# Mutants of a nanobody against a thioesterase superfamily protein

The target is a thioesterase superfamily protein from Gammaproteobacteria.

Target sequence: MSNATVLFEYPLEIRWGDMDALGHVNNVIYFRYFEQTRAAWLASIGEEGTINSADQGPLIITADATYLKPVVYPAQLLIRMLGEAPGRSSFVVRYEIFKRDDPETIYTTGSTKIVWADQKAGKSIPVPDHIRALLPKA

Starting nanobody, numbered sequentially along the chain: EVQLVESGGGLVQPGGSLTLSCAASGSLSGFSTLAWYRQAPGKKRELVAGIYFFNWLDYADSVKGRFTISRDNAKNSVYLQMNSLRAEDTAVYYCAVNGKRAFLKVHWGQGTLVTVSS

Computed backbone of the complex, before any changes:
């Protein structure tokens, strides 16, 4: 936790259709918010091709979320994405979701464990040096 | 602890321009978010403009095309250029910064009053 550092911050306006019959954003939809934030981060550091069709790239192994306060349409979110110190082929990314106008209230937290992989070889590979350089030191 | 000092507020005519400045006591490189918020009397505080990580710029719809946020790392300062000012822009404007660590800690300035009236 204390060794995590911000990698990216992403503004996102929710859609009315993100809500379920209970009147707030469906718990599954938050994983799409995490995914969108991660994709935007990778694009911002020149890894857009890796996201879409690369032979080598990140795979999500696990994902979790903790729902602290419900989000109801309309809402404009700010999603902070933080990286933890990496292992050889993996690292954890954490997410903190706020409303843009309420920056001191956390609505949702989450995490994803990412493994860098060679798709053709079917195996994990070291996190690329330029990605590793953005993450905290062990 | 970082200190933020806003300046540049004042009385201005509709259609006029004003530049707000926010001087930080330390390096801006330690923060992931640099932002201006405003609060009009009887209203909730709202985001005006923000510089997010990797210089991703964000503006409230009400100010797009009229306001520009920028930073000067050498002077440890954040700026808000406000053009084509309207009466509805009257508010106390606050500089805010957020750190790069997992702990959520927003640092606020004291605010500077902008009044747009004839």
């Amino acid at each position: 936790m204390s060794n995590a550092t911000v990698l990216f911050e992403y503004p996102l306006e929710i859609r009315w259709g993100d809500m379920d019959a209970l009147g707030h954003v469906n718990n599954v939809i938050y994983f799409r918010y995490f995914e969108q934030t991660r994709a935007a981060w990778l694009a911002s550091i020149g890894e857009e091709g890796t996201i879409n069709s690369a032979d080598q790239g990140p795979l999500i192994i696990t994902a979790d979320a903790t729902y602290l306060k419900p989000v109801v349409y309309p809402a404009q979110l700010l999603i902070r994405m933080l990286g933890e110190a990496p292992g050889r082929s993996s690292f954890v990314v954490r997410y903190e979701i706020f409303k843009r106008d309420d920056p001191e209230t956390i609505y949702t937290t989450g995490s994803t464990k990412i493994v860098w992989a060679d798709q053709k070889a079917g195996k994990s590979i070291p996190v690329p040096d330029h990605i590793r350089a953005l993450l905290p030191k062990a | 602890e970082v200190q933020l000092v806003e300046s540049g507020g004042g009385l201005v005519q509709p259609g006029g321009s004003l530049t707000l400045s926010c001087a930080a006591s330390g390096s801006l490189s330690g923060f992931s978010t640099l932002a201006w918020y405003r609060q009009a009397p009887g209203k909730k505080r709202e985001l005006v403009a923000g510089i997010y990580f990797f210089n991703w710029l964000d503006y409230a719809d009400s100010v797009k095309g009229r306001f520009t946020i920028s930073r000067d790392n050498a002077k440890n300062s954040v700026y808000l250029q406000m053009n084509s000012l309207r009466a509805e822009d009257t508010a106390v404007y606050y500089c805010a910064v957020n750190g790069k660590r997992a702990f959520l800690k927003v640092h606020w300035g004291q605010g500077t009053l902008v009044t747009v009236s004839s």

All structures here are computed models of the two proteins together, and all binding outcomes are predicted from them rather than measured.

## 1. K100T

The CDR3 mutation K100T is predicted to impair binding. In the starting nanobody, K100 forms a backbone-to-backbone hydrogen bond with target V6, whereas the mutant cannot be placed reliably on the target. Threonine has the same backbone groups, so that contact does not explain the loss. The starting sequence remains the parent.

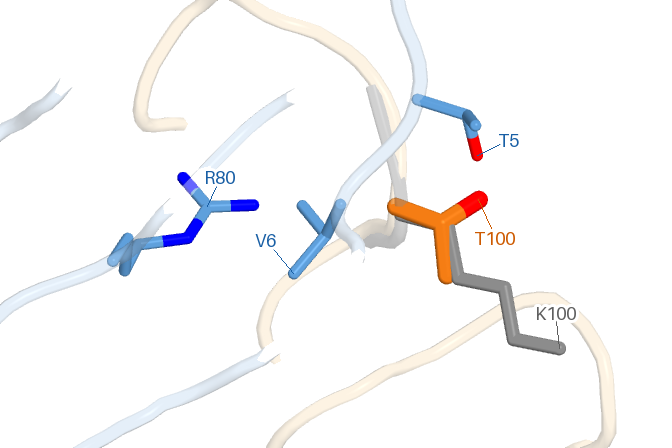
K100T beside target T5, V6 and R80, with the old side chain in gray, the new one in orange and target residues in blue. Dashes in these pictures mark polar contacts in a single prediction; some don't hold up in repeat predictions, and the text doesn't count them.

## 2. N98R

N98R, also in CDR3, gives a large predicted gain and becomes the parent. The asparagine only grazes target R80, while the arginine lies against target R80 and F98 and hydrogen-bonds to the backbone of target P103. Elsewhere, binder S32 gains a hydrogen bond to target R80 and binder F103 settles against target E96, although binder L104 loses its packing with target F98.

The longer side chain probably spans a gap that asparagine leaves open. Its packing and hydrogen bond appear to outweigh the cost of bringing a positive charge close to target R80.

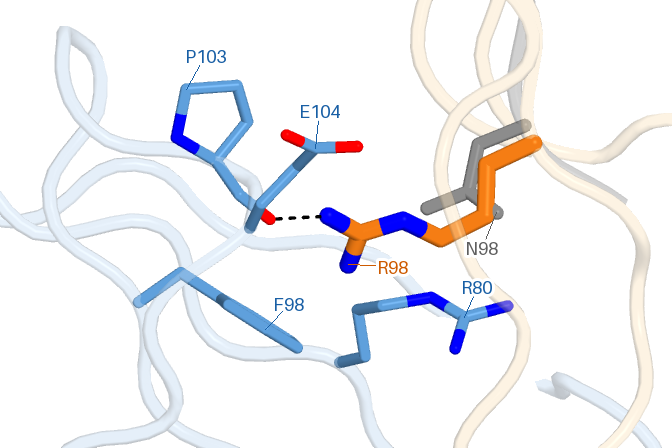
N98R with target R80, F98, P103 and E104.

## 3. R98W

The R98W mutant is predicted to bind far worse, so R98 stays. The arginine's contacts with target R80, F98 and P103 give way to a complex too uncertain to interpret. Size alone seems insufficient here: a rigid indole probably cannot reproduce the flexible reach and hydrogen-bond geometry of arginine.

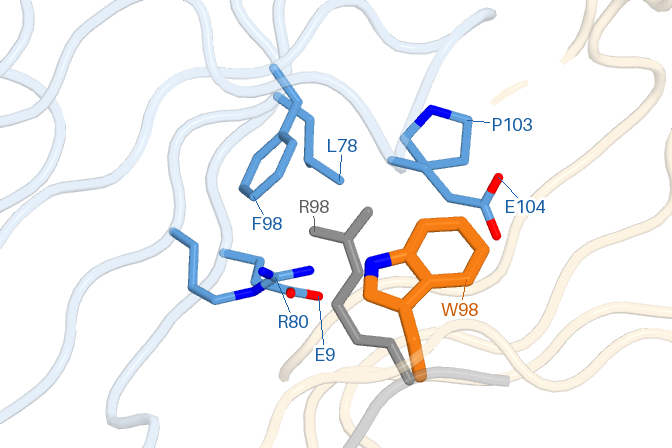
R98W with target E9, L78, R80, F98, P103 and E104.

## 4. A102L

A102L in CDR3 leaves predicted binding about the same and is not kept. Alanine sits at the edge of contact with target A4, L82 and E96, and leucine packs against these residues and target R94. Binder F103 meanwhile loses its packing with target E96, which may offset the added contact.

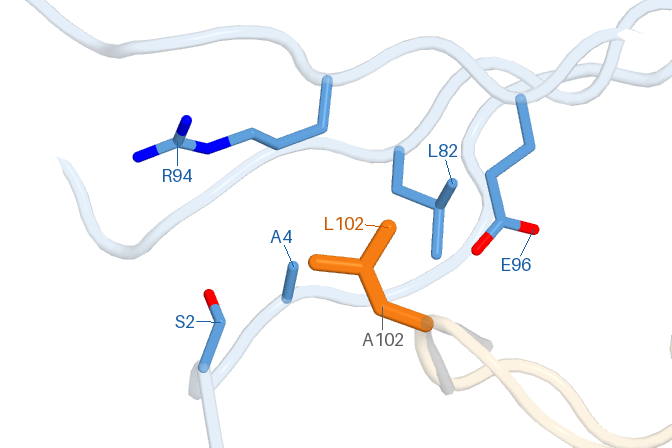
A102L with target S2, A4, L82, R94 and E96.

## 5. G99Y

A large predicted loss follows from G99Y in CDR3, and the parent keeps its glycine. The backbone of G99 hydrogen-bonds to target R80, but the tyrosine mutant has no dependable binding geometry. The loop may need a conformation that glycine adopts easily, or it may lack room for a ring.

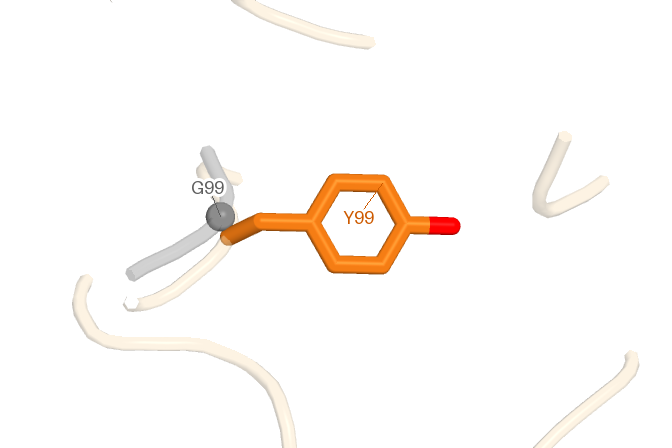
G99Y, with no target residue near enough to be drawn.

## 6. F54N

F54N in CDR2 is predicted to improve binding and joins N98R in the parent. Phenylalanine rests against target F8 and I45, whereas asparagine only brushes target L7, F8 and S44. The contacts do not account for the gain, since packing decreases. One possibility is that a small polar residue suits this part of the loop better.

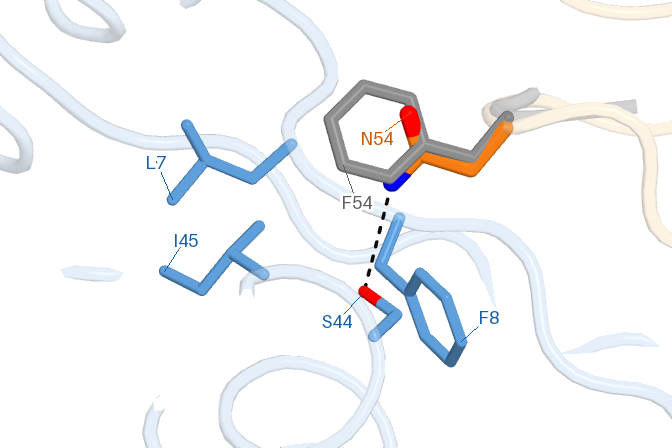
F54N with target L7, F8, S44 and I45.

## 7. K100M

Predicted binding is essentially unchanged by K100M, and the parent retains lysine. Both residues pack against target V6 and form the backbone-to-backbone hydrogen bond with it. The positive charge at binder position 100 therefore appears dispensable.

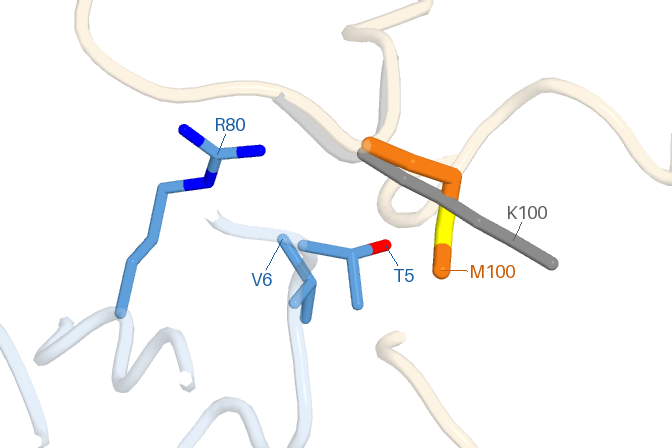
K100M with target T5, V6 and R80.

## 8. W56I+L104S

The double mutant W56I+L104S is predicted to bind better, and both mutations are carried forward. In CDR2, isoleucine preserves the tryptophan's packing with target F8 and P11 but gives up target Y10. In CDR3, position 104 makes only marginal contact with target R80 as either leucine or serine. Binder D58 gains packing against target R100, while binder Y59 loses its backbone hydrogen bond to that residue.

A compact hydrophobic side chain seems sufficient at position 56, and serine may suit a position where leucine does little at the interface. Neither mutation is tested alone, so the gain belongs to the pair.

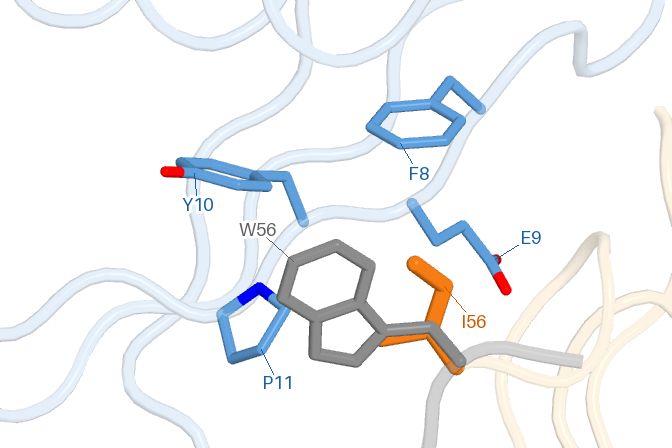
W56I with target F8, E9, Y10 and P11.

## 9. F103G+K105P

F103G+K105P in CDR3 is predicted to be neutral and is not adopted. Glycine keeps the backbone hydrogen bond to target E96 but loses the ring's packing with target E96, I106 and T109. Position 105 has no consistent contact before or after. A salt bridge appears between binder R45 and target E104, along with a backbone hydrogen bond between binder A102 and target A4, and these may compensate for the missing ring.

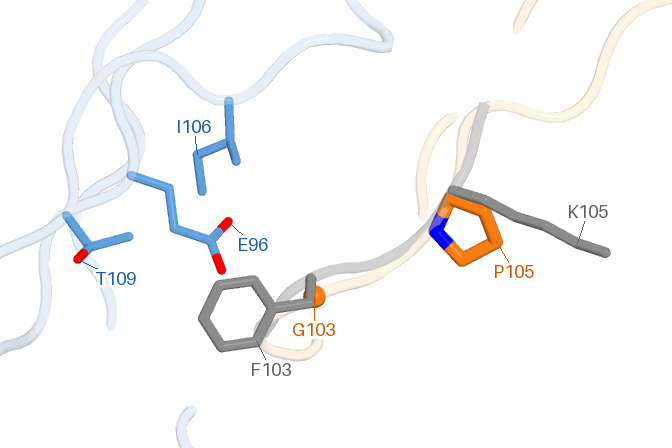
F103G+K105P with target E96, I106 and T109.

## 10. D58E

D58E in CDR2 brings neither a predicted gain nor a loss, so D58 remains. Either acid forms a salt bridge with target R100 and packs against target P11 and R100. The flexible target arginine can probably accommodate the extra methylene group.

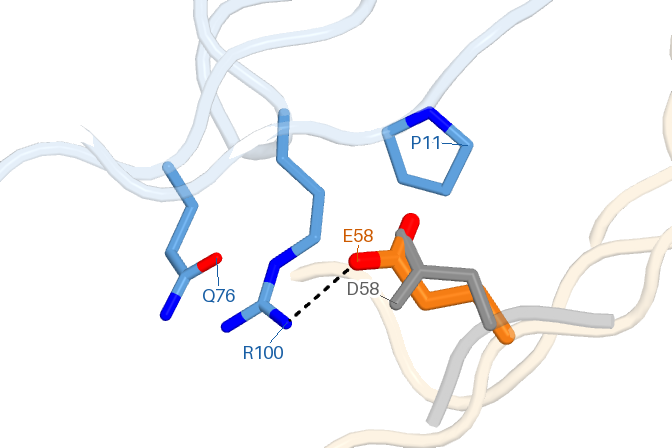
D58E with target P11, Q76 and R100.

## 11. F53H

The CDR2 mutant F53H is predicted to bind about as well as the parent and does not replace it. Like phenylalanine, histidine lies along target V6, L7, F8 and E9, with its backbone hydrogen-bonded to E9. Binder R45 gains a salt bridge with target E104, and binder I56 loses its packing with target P11. A smaller, more polar ring appears able to cover this strand.

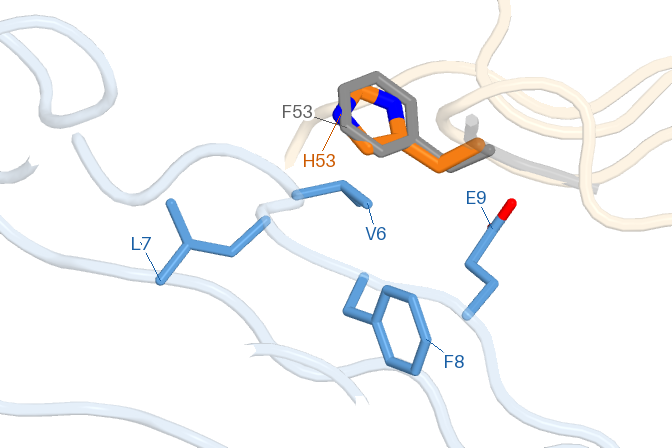
F53H with target V6, L7, F8 and E9.

## 12. Y52K+Y59D

Y52K+Y59D in CDR2 is predicted to impair binding severely and is discarded. Binder Y52 packs against target E9, P11 and L78, of which lysine retains only L78. At position 59, a glancing contact with target R100 becomes a backbone hydrogen bond. Packing is also lost between binder F53 and target F8, binder I56 and target P11, and binder F103 and target E96.

Removing the broad ring at position 52 plausibly loosens the surrounding interface, and the lysine makes no compensating salt bridge with target E9. The mutations are not separated, however, so Y59D may contribute.

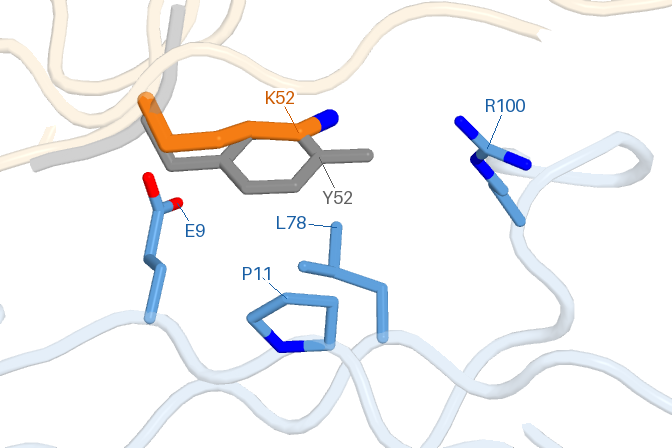
Y52K with target E9, P11, L78 and R100.

## 13. F53L

F53L makes no appreciable difference to predicted binding, and the parent stands. Leucine keeps the packing with target V6 and L7 and the backbone hydrogen bond to target E9, but no longer packs against target F8 or E9. Binder N54 gains a hydrogen bond to target S44. An aromatic ring thus seems optional at position 53.

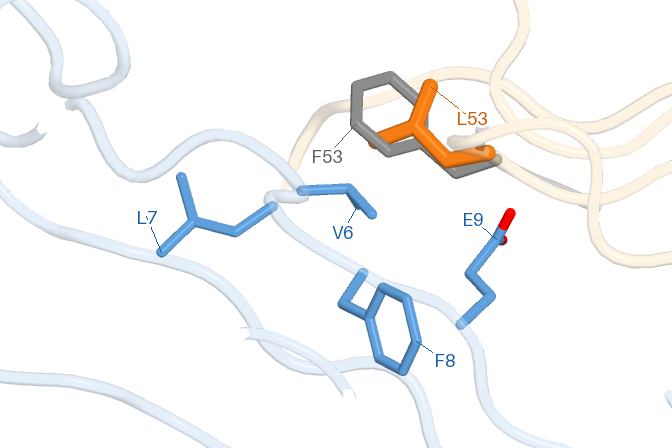
F53L with target V6, L7, F8 and E9.

## 14. A102M

With A102M, predicted binding stays level, and alanine is retained. Its faint contacts with target A4, L82 and E96 are replaced by packing against target L82, R94 and E96, while binder F103 loses its packing with target E96 and T109. As with leucine, a larger residue at position 102 seems to gain contact at its neighbor's expense.

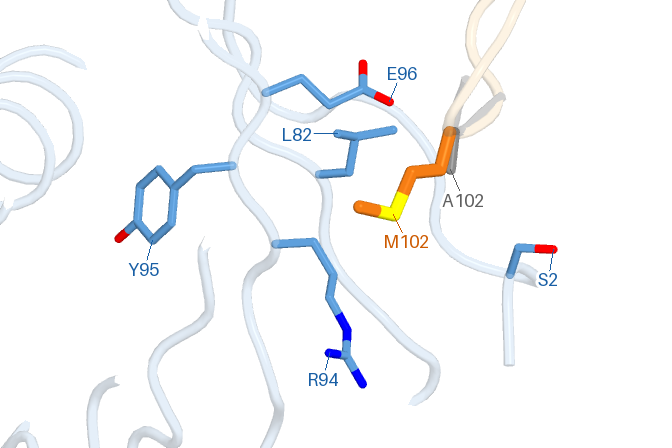
A102M with target S2, L82, R94, Y95 and E96.

## 15. F53Y+K100T

F53Y+K100T is predicted to bind much like the parent and is not carried forward. Tyrosine reproduces the phenylalanine's contacts along target V6 to E9. Threonine keeps the backbone hydrogen bond with target V6 but loses the packing there. Binder A102 gains a backbone hydrogen bond with target A4, and binder F103 no longer packs against target E96.

K100T alone gives a predicted loss in the starting sequence, so its effect appears to depend on context. Either the mutations accumulated in the parent or F53Y may cushion it.

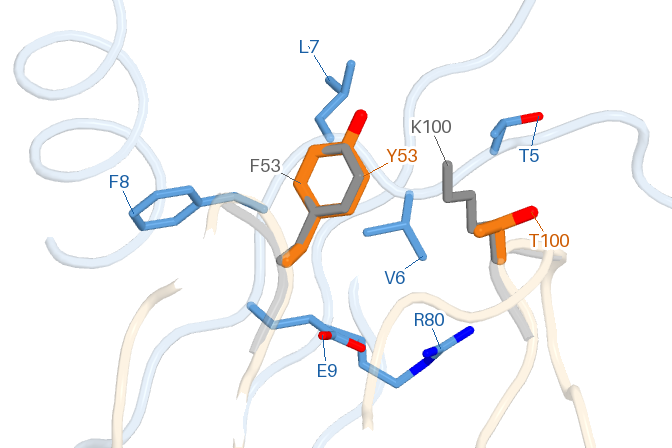
F53Y+K100T with target T5, V6, L7, F8, E9 and R80.

## 16. Y59R

The prediction for Y59R in CDR2 is no real change, and tyrosine stays. Both residues make only slight contact with target R100. This side chain probably contributes little to the interface, which would explain why a charge matching the target arginine is tolerated.

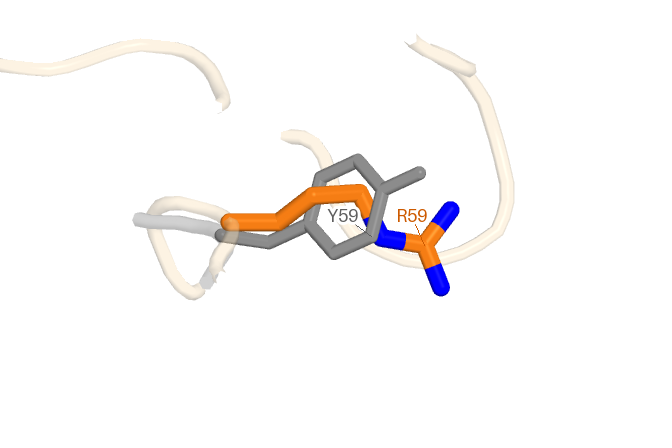
Y59R, with no target residue close enough to appear.

## 17. I56L

I56L in CDR2 has little effect on predicted binding and is not kept. Isoleucine packs against target F8 and P11, and leucine against P11 alone. Binder Y59 regains its backbone hydrogen bond to target R100, possibly balancing the lost contact.

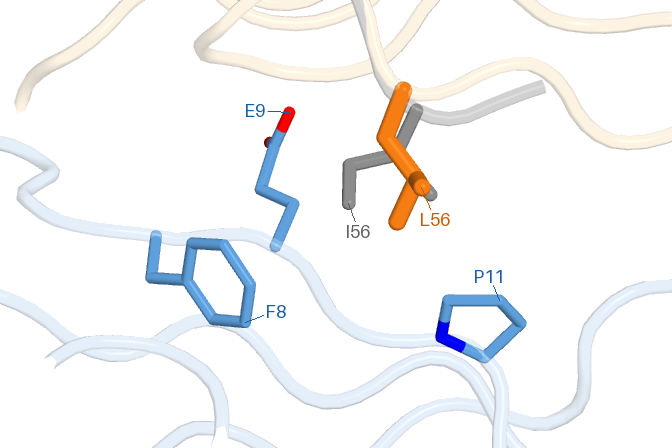
I56L with target F8, E9 and P11.

## The best design and what the predictions favor

The best design is F54N+W56I+N98R+L104S. It is predicted to bind far better than the starting nanobody, and its interface is modeled with confidence.

Final sequence: EVQLVESGGGLVQPGGSLTLSCAASGSLSGFSTLAWYRQAPGKKRELVAGIYFNNILDYADSVKGRFTISRDNAKNSVYLQMNSLRAEDTAVYYCAVRGKRAFSKVHWGQGTLVTVSS

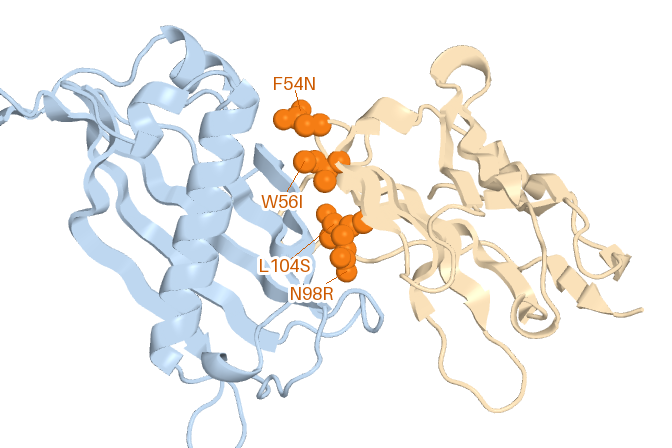
The whole final complex, with the target in pale blue, the binder in pale orange and the side chains that differ from the start as orange spheres.

In CDR3, the predictions most clearly favor arginine at binder position 98, where it packs against target R80 and F98 and reaches the backbone of target P103. Asparagine and tryptophan both fare far worse, as does tyrosine in place of the adjacent G99. Binder residues 99 to 101 hydrogen-bond to target R80 and V6 through their backbone. Lysine and methionine serve equally at position 100, while threonine is a context-dependent risk.

In CDR2, the favored arrangement covers the target strand from V6 to P11. Binder Y52 is best preserved, although the evidence comes from a double mutant. Position 53 accepts several rings or leucine, position 54 favors asparagine over phenylalanine, and position 56 takes isoleucine or leucine. Either acid at position 58 pairs with target R100. Binder S32 and T33 hydrogen-bond to target E9, and binder Y37, L47, V106 and W108 meet the target loop from R100 to E104, but these positions are untested.

Overall, the predictions favor a binder with a long hydrogen-bonding side chain at 98, glycine at 99, a ring at 52, moderate hydrophobic bulk at 56 and an acid at 58. They give no reward for enlarging A102, and they argue against large aromatics at 98 or 99 and against the Y52K+Y59D pair.